The binder covers a largely basic patch on a DUF6362 domain-containing protein from Acetobacteraceae, made up of a loop and the helices on either side of it. The binder is an 81-residue minibinder that meets this surface with its third and fourth helices and the loop between them. All structures and outcomes described here are computed predictions, unverified by measurement.

Target sequence, which may be one domain of the protein: MRPSLTIPEGLAVADVVGQRLFEAGCTLAALPAHGLKPGGVRVAWPEMLEDADLDWINACPAEDMRPPRPGSAAITRMDEALSWIGLIGDDRLNWRKVVCLRLIVHPISHRYRWMWRKIANHLHIDHHTAKSWHQLAVADIARKIAQSTFSTSHIPHFAA

Starting binder sequence: MDRALLERVDRLLAGNPEAARRIKAALRSIRRDYRSGRLSRSETIDAINAVVREAGAANPEITNDELEELYDLLADDILGR

Co-folded model of the target and the binder:
Amino acid sequence: MRPSLTIPEGLAVADVVGQRLFEAGCTLAALPAHGLKPGGVRVAWPEMLEDADLDWINACPAEDMRPPRPGSAAITRMDEALSWIGLIGDDRLNWRKVVCLRLIVHPISHRYRWMWRKIANHLHIDHHTAKSWHQLAVADIARKIAQSTFSTSHIPHFAA
Amino acid sequence: MDRALLERVDRLLAGNPEAARRIKAALRSIRRDYRSGRLSRSETIDAINAVVREAGAANPEITNDELEELYDLLADDILGR
Repeated sequence: MRPSLTIPEGLAVADVVGQRLFEAGCTLAALPAHGLKPGGVRVAWPEMLEDADLDWINACPAEDMRPPRPGSAAITRMDEALSWIGLIGDDRLNWRKVVCLRLIVHPISHRYRWMWRKIANHLHIDHHTAKSWHQLAVADIARKIAQSTFSTSHIPHFAA
Repeated sequence: MDRALLERVDRLLAGNPEAARRIKAALRSIRRDYRSGRLSRSETIDAINAVVREAGAANPEITNDELEELYDLLADDILGR
């Protein structure tokens, strides 16, 4: 199943990238660790996120209402997706920040902590711009993943 | 407050009328506080965000996209866009 050679795979891959980043945020929110530093508590969230960006995570539901700890397979998928954030070039830290803020979801409801207008307010931009930066970042990641997959010609498909 | 927006809140929270009343009261208070200068634009955006998230908690069937749309409409009305 060699993907189509140029155009449609970028769109399909971008949808998968977006889904995997959302899934990664859900997995992160379910982990018991919080962003305390230097407290001996492991910090799993991207370093670009400041403690203030994450503050409502610390107000997560009581322990008896928290989701089960993710299994190793979910953590492996999360780590892979989080590694894609590094594919957003250092000349696009603004795109990277928007992607990182959109990772933050409630551990149970998976509702976004950072809605588009809140991101826009925080970054001093228009909310259409915040949405656009996220779309562009996800598309850039997808294109780079697809290029890497195709450069090993004997592995022609992208696993979703 | 735009009557159509208040009706949208009622529709989204039809199964929880007390939450709808509480949320509409909070939105009116936020609008009044912004227009009188007691809240900055930034504080108002954050206050609307908190109320929209409360609406989502009151009805789990509201999608993330529907909450984003509600937030956009409320921000435009309250901030005067």

Each variant is made from the best design so far, called the parent, and is compared with it.

The binder is first altered by D76→Y, in helix 4, where the aspartate forms a salt bridge with target R117. Its predicted grip on the target is greatly loosened, and no reliable bound arrangement emerges. The bulky ring may be hard to accommodate here, so the result need not mean that the charge itself is required.

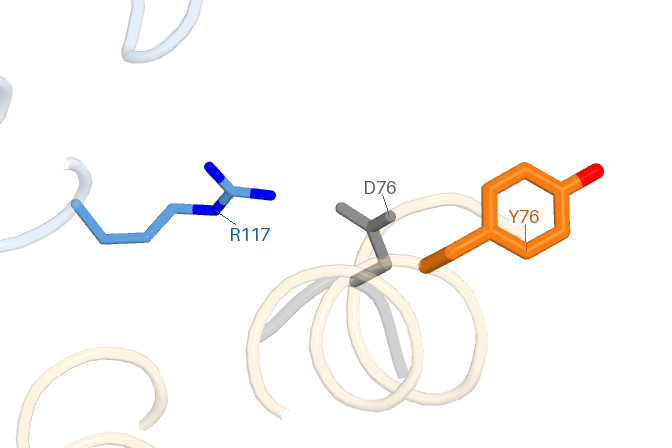
Binder replacement D76→Y beside target R117, with the old side chain in gray, the new one in orange and the target residue in blue. The close-ups each come from a single predicted structure, whose polar contacts are dashed; the text follows the consensus of the predictions, so the two can differ.

D72→Y and D76→Q together remove two acids from helix 4, the first paired with target R117 and K131 and the second with R117. Modelled in complex with the target, this variant seems a far weaker binder. Its placement is uncertain. Lost charge pairing or added bulk could be responsible, and the two replacements cannot be judged separately.

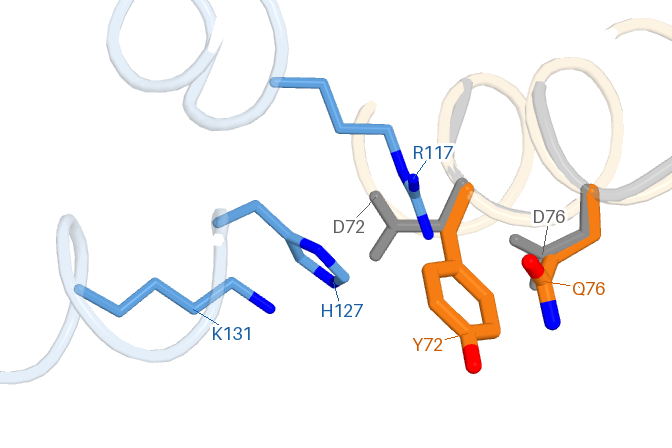
D72→Y and D76→Q overlaid on the parent's pose, with target R117, H127 and K131.

E68→Y changes a helix 4 glutamate that forms a salt bridge with target R102, lies against M115 and W116, and hydrogen bonds to the W116 backbone. Following this replacement, the binder is predicted to bind much more weakly. It finds no well-defined position, plausibly because tyrosine cannot reproduce a carboxylate's combination of charge pairing and backbone recognition.

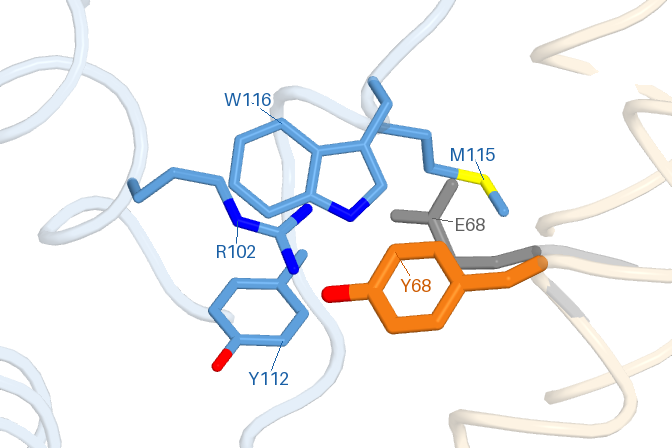
E68→Y overlaid on the parent's pose, with target R102, Y112, M115 and W116.

The next variant combines D46→S, at a helix 3 aspartate paired with target K118, and E68→R, at the glutamate paired with target R102. Its computed affinity is far lower than the parent's, and its contacts cannot be assigned with confidence. Both salt bridges are forfeited and a positive charge is brought toward a basic surface, any of which may contribute.

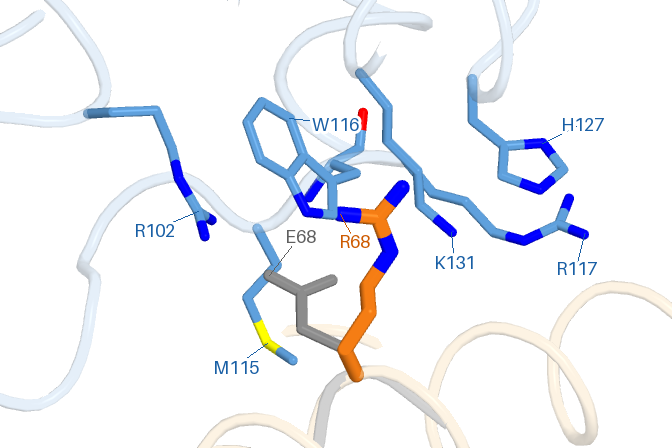
E68→R of the double variant, overlaid on the parent's pose near target R102, M115, W116 and R117.

R53→L alters helix 3, where the binder's arginine lies close to the like charge of target R113. The modelled grip is thereby tightened. The leucine rests against target R113 and M115, so the gain probably comes from exchanging repulsion for nonpolar contact with the methionine and the arginine's hydrocarbon stem. R53→L is carried forward.

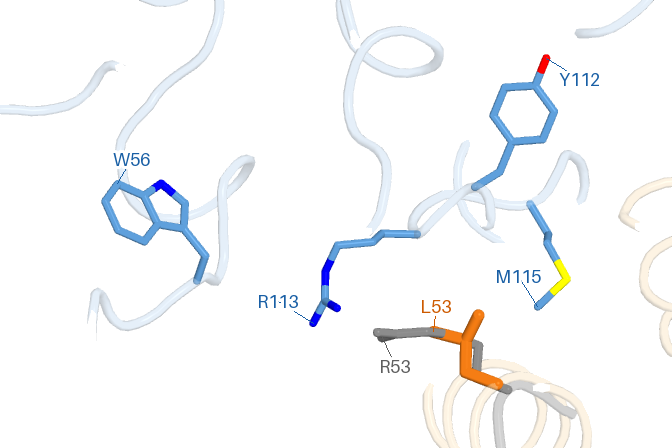
R53→L with target W56, Y112, R113 and M115.

In this new parent, D72→T replaces an aspartate that pairs with target R117. The modelled variant appears to be a weaker binder. Threonine makes no lasting contact with the target, and binder N64 also loses its contacts with target R111 and the Y112 backbone. A neutral side chain apparently cannot stand in for the acid beside this arginine.

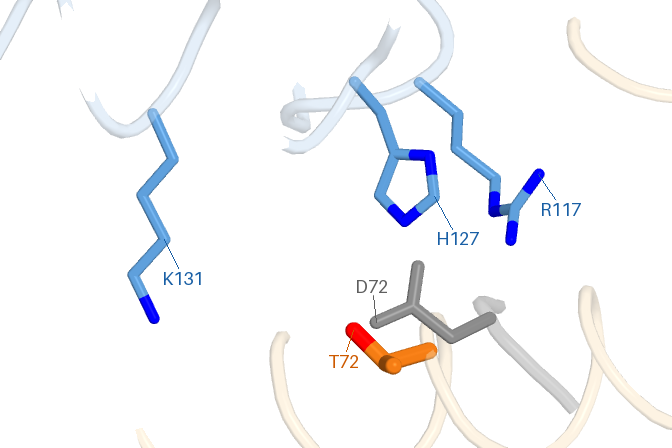
D72→T with target R117, H127 and K131.

E68→R is next made alone, reversing the charge of the residue that engages target R102, M115 and W116. Following the replacement, binding is expected to be much weaker. No convincing complex forms in the model. With binder D46 intact, the change at position 68 is sufficient for the loss, probably because arginine repels target R102 and cannot accept the backbone hydrogen bond.

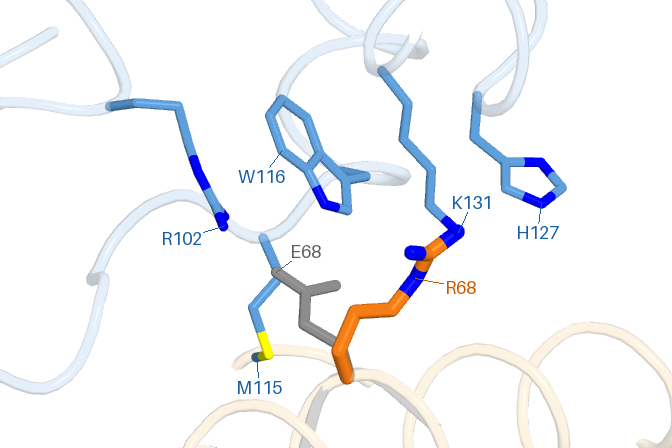
E68→R overlaid on the parent's pose, with target R102, M115, W116, H127 and K131.

S42→K replaces a helix 3 serine that hydrogen bonds to target N121. The variant's predicted affinity is about the same as the parent's. The lysine only grazes N121, while binder I45 gains contact with target K118 and binder N64 loses contacts along target H110 to Y112. The serine's hydrogen bond seems either minor or compensated, and the parent is retained.

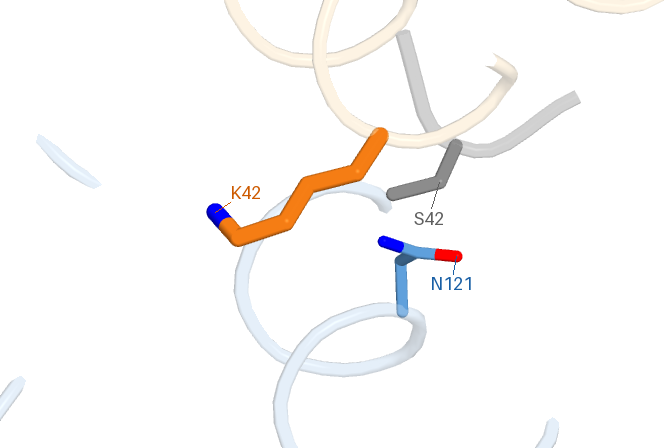
S42→K with target N121.

Helix 4 is then altered by L74→A and D76→P; the leucine has no persistent target contact, and the aspartate pairs with target R117. The binder's predicted grip is greatly tightened. A74 likewise makes no lasting contact, P76 merely brushes R117, and binder N64 loses a hydrogen bond to the target H110 backbone, so the contacts do not explain the gain. Proline and a smaller neighbor may reshape the end of the helix, but neither can be credited alone. Both are carried forward, and the salt bridge at position 76 is evidently dispensable in this setting.

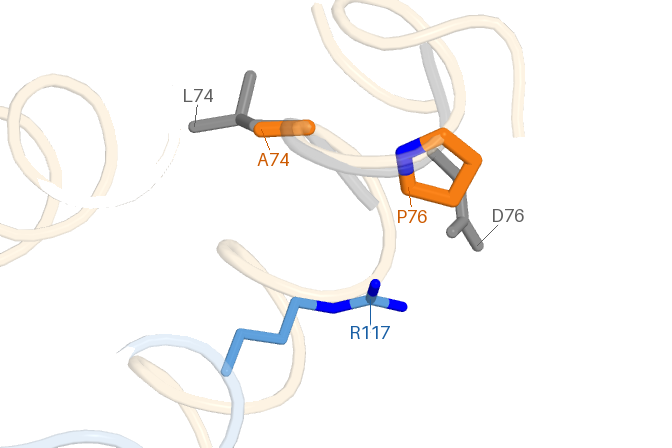
L74→A and D76→P with target R117.

D46→H exchanges the helix 3 acid that pairs with target K118 for a mostly neutral ring. In the modelled complex, the variant is seemingly a weaker binder. Histidine still lies against K118 but forms no salt bridge, which suggests that touching this lysine is worth less than complementing its charge.

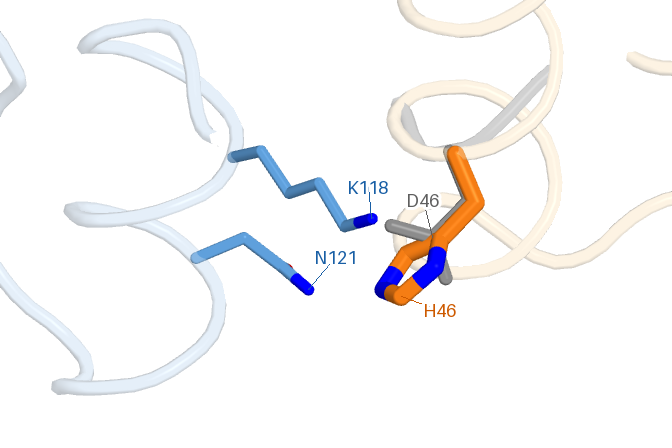
D46→H with target K118 and N121.

N49→W replaces a helix 3 asparagine that hydrogen bonds to the backbone of target R113 and M115 and nestles against M115 and K118. After this change, the binder is predicted to bind far more weakly. Tryptophan touches target M115, R117 and K118 but makes neither backbone bond. Binder N64 and L67 gain contacts, whereas S42 and I45 lose target N121 and D46 loses its salt bridge. The large ring probably levers this part of helix 3 away from a site suited to a small amide.

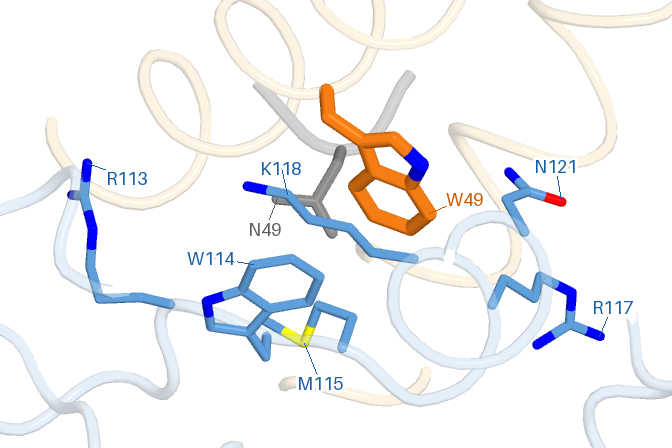
N49→W with target R113, W114, M115, R117, K118 and N121.

I45→E and E68→L are made together, at a helix 3 isoleucine resting on target N121 and at the glutamate linking target R102 with the W116 backbone. Compared with the parent's, the computed affinity is much lower. The binder has no dependable placement. Leucine can make neither of the glutamate's polar interactions, which fits the earlier results at position 68, although I45→E may share responsibility.

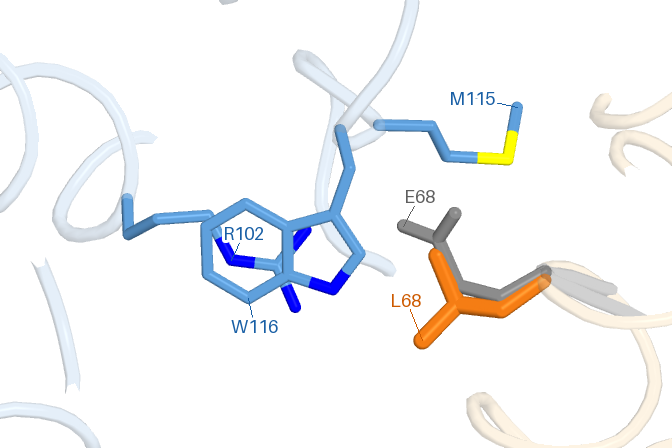
E68→L of the double variant, overlaid on the parent's pose near target R102, M115 and W116.

L53→W enlarges the binder side chain that lies against target R113 and M115. The predicted grip stays about as it was. Tryptophan reaches target W56, H106, R111, Y112 and R113 but leaves M115, and binder S42 and N64 gain hydrogen bonds. There seems to be room for a large uncharged residue, yet the broader contact brings no clear benefit, and leucine is kept.

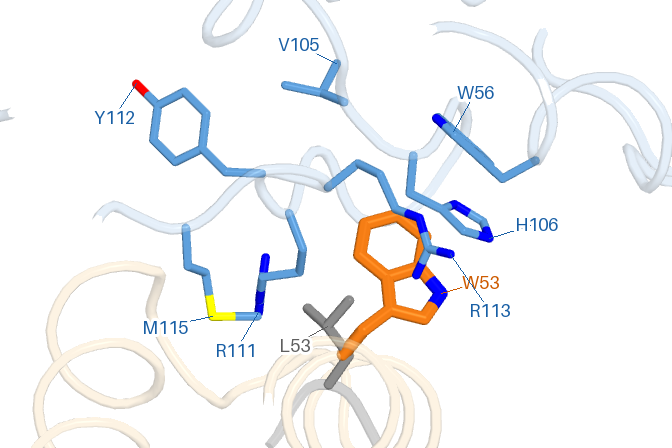
L53→W with target W56, H106, R111, Y112, R113 and M115.

L53→K and E68→W change both the leucine beside target R113 and M115 and the glutamate paired with target R102. Modelled with the target, this variant appears to be a far weaker binder. No trustworthy binding geometry is found. Lysine returns a positive charge to the vicinity of R113, and tryptophan puts bulk in place of the carboxylate; both are plausible liabilities, but their shares are unresolved.

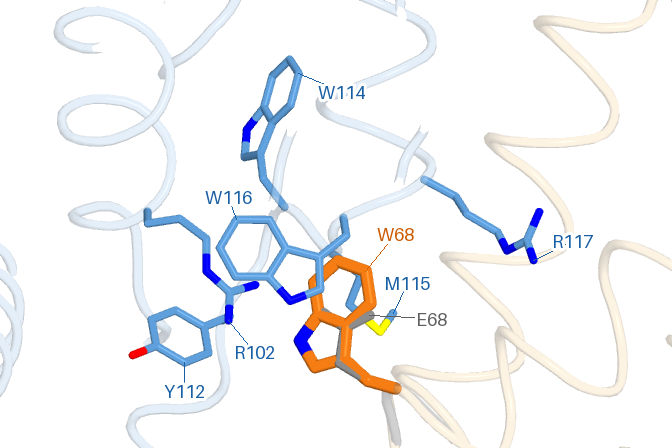
E68→W of the double variant, overlaid on the parent's pose near target R102, Y112, M115 and W116.

L67→Y replaces a helix 4 leucine that sits against target R111. Following the replacement, the binder is expected to bind more weakly. Tyrosine still contacts R111, but the backbones of binder G56 and N59 lose their hydrogen bonds to that arginine. The larger ring may nudge it out of position at the turn between the binder's helices.

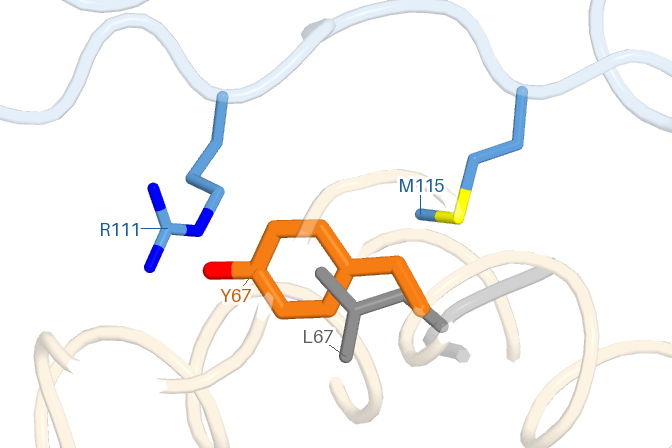
L67→Y with target R111 and M115.

Y71→D puts a small acid in place of a helix 4 ring that lies against target M115 and R117. The variant's predicted affinity is higher than the parent's. Aspartate keeps contact with M115 and forms a salt bridge with R117, which binder I45 now also touches. The added charge pairing probably outweighs the contact that binder V52 and L53 lose with target M115. Y71→D is carried forward.

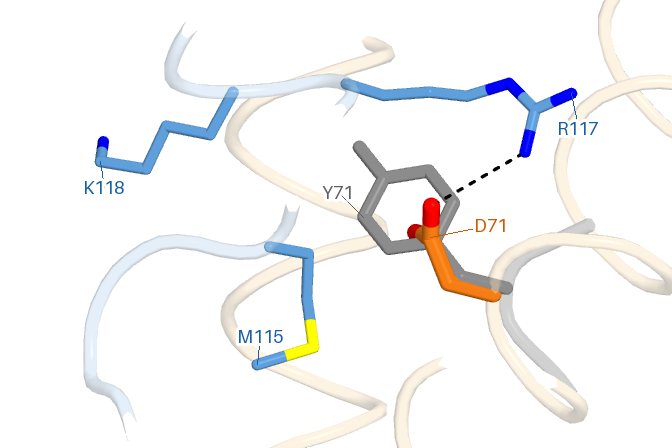
Y71→D with target M115, R117 and K118.

The best design overall carries R53→L, Y71→D, L74→A and D76→P. It is predicted to bind far better than the starting design, and its interface is modelled with confidence.

Final binder sequence: MDRALLERVDRLLAGNPEAARRIKAALRSIRRDYRSGRLSRSETIDAINAVVLEAGAANPEITNDELEELDDLAAPDILGR

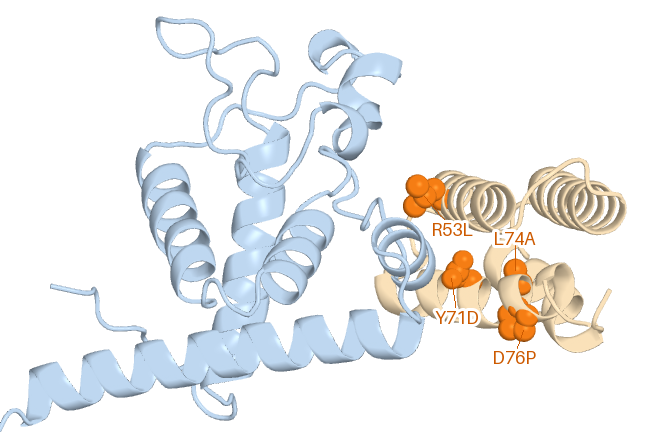
The whole final complex, with the target in pale blue, the binder in pale orange and the side chains that differ from the start as orange spheres.

Against this target, the predictions favor acids placed opposite particular basic residues: binder E68 with target R102, D46 with K118, and D71 and D72 with R117. E68, which also bonds to the target backbone, appears central, since every variant lacking it fares far worse. The target's loop is best served by a small hydrogen-bonding side chain at binder position 49, an uncharged, nonpolar one at 53, and leucine rather than tyrosine at 67, where the nearby binder backbone holds target R111. Alanine at binder position 74 and proline at 76 are favored as a pair, for reasons the contacts leave open, while position 42 accepts either serine or lysine.

The predictions disfavor positive charge at binder positions 53 and 68, loss of the acids at 46, 68 and 72, and large aromatic rings at 49, 67, 68 and 76. On this surface, matching charges and preserving backbone hydrogen bonds are expected to do more for binding than enlarging side chains to touch more of the target.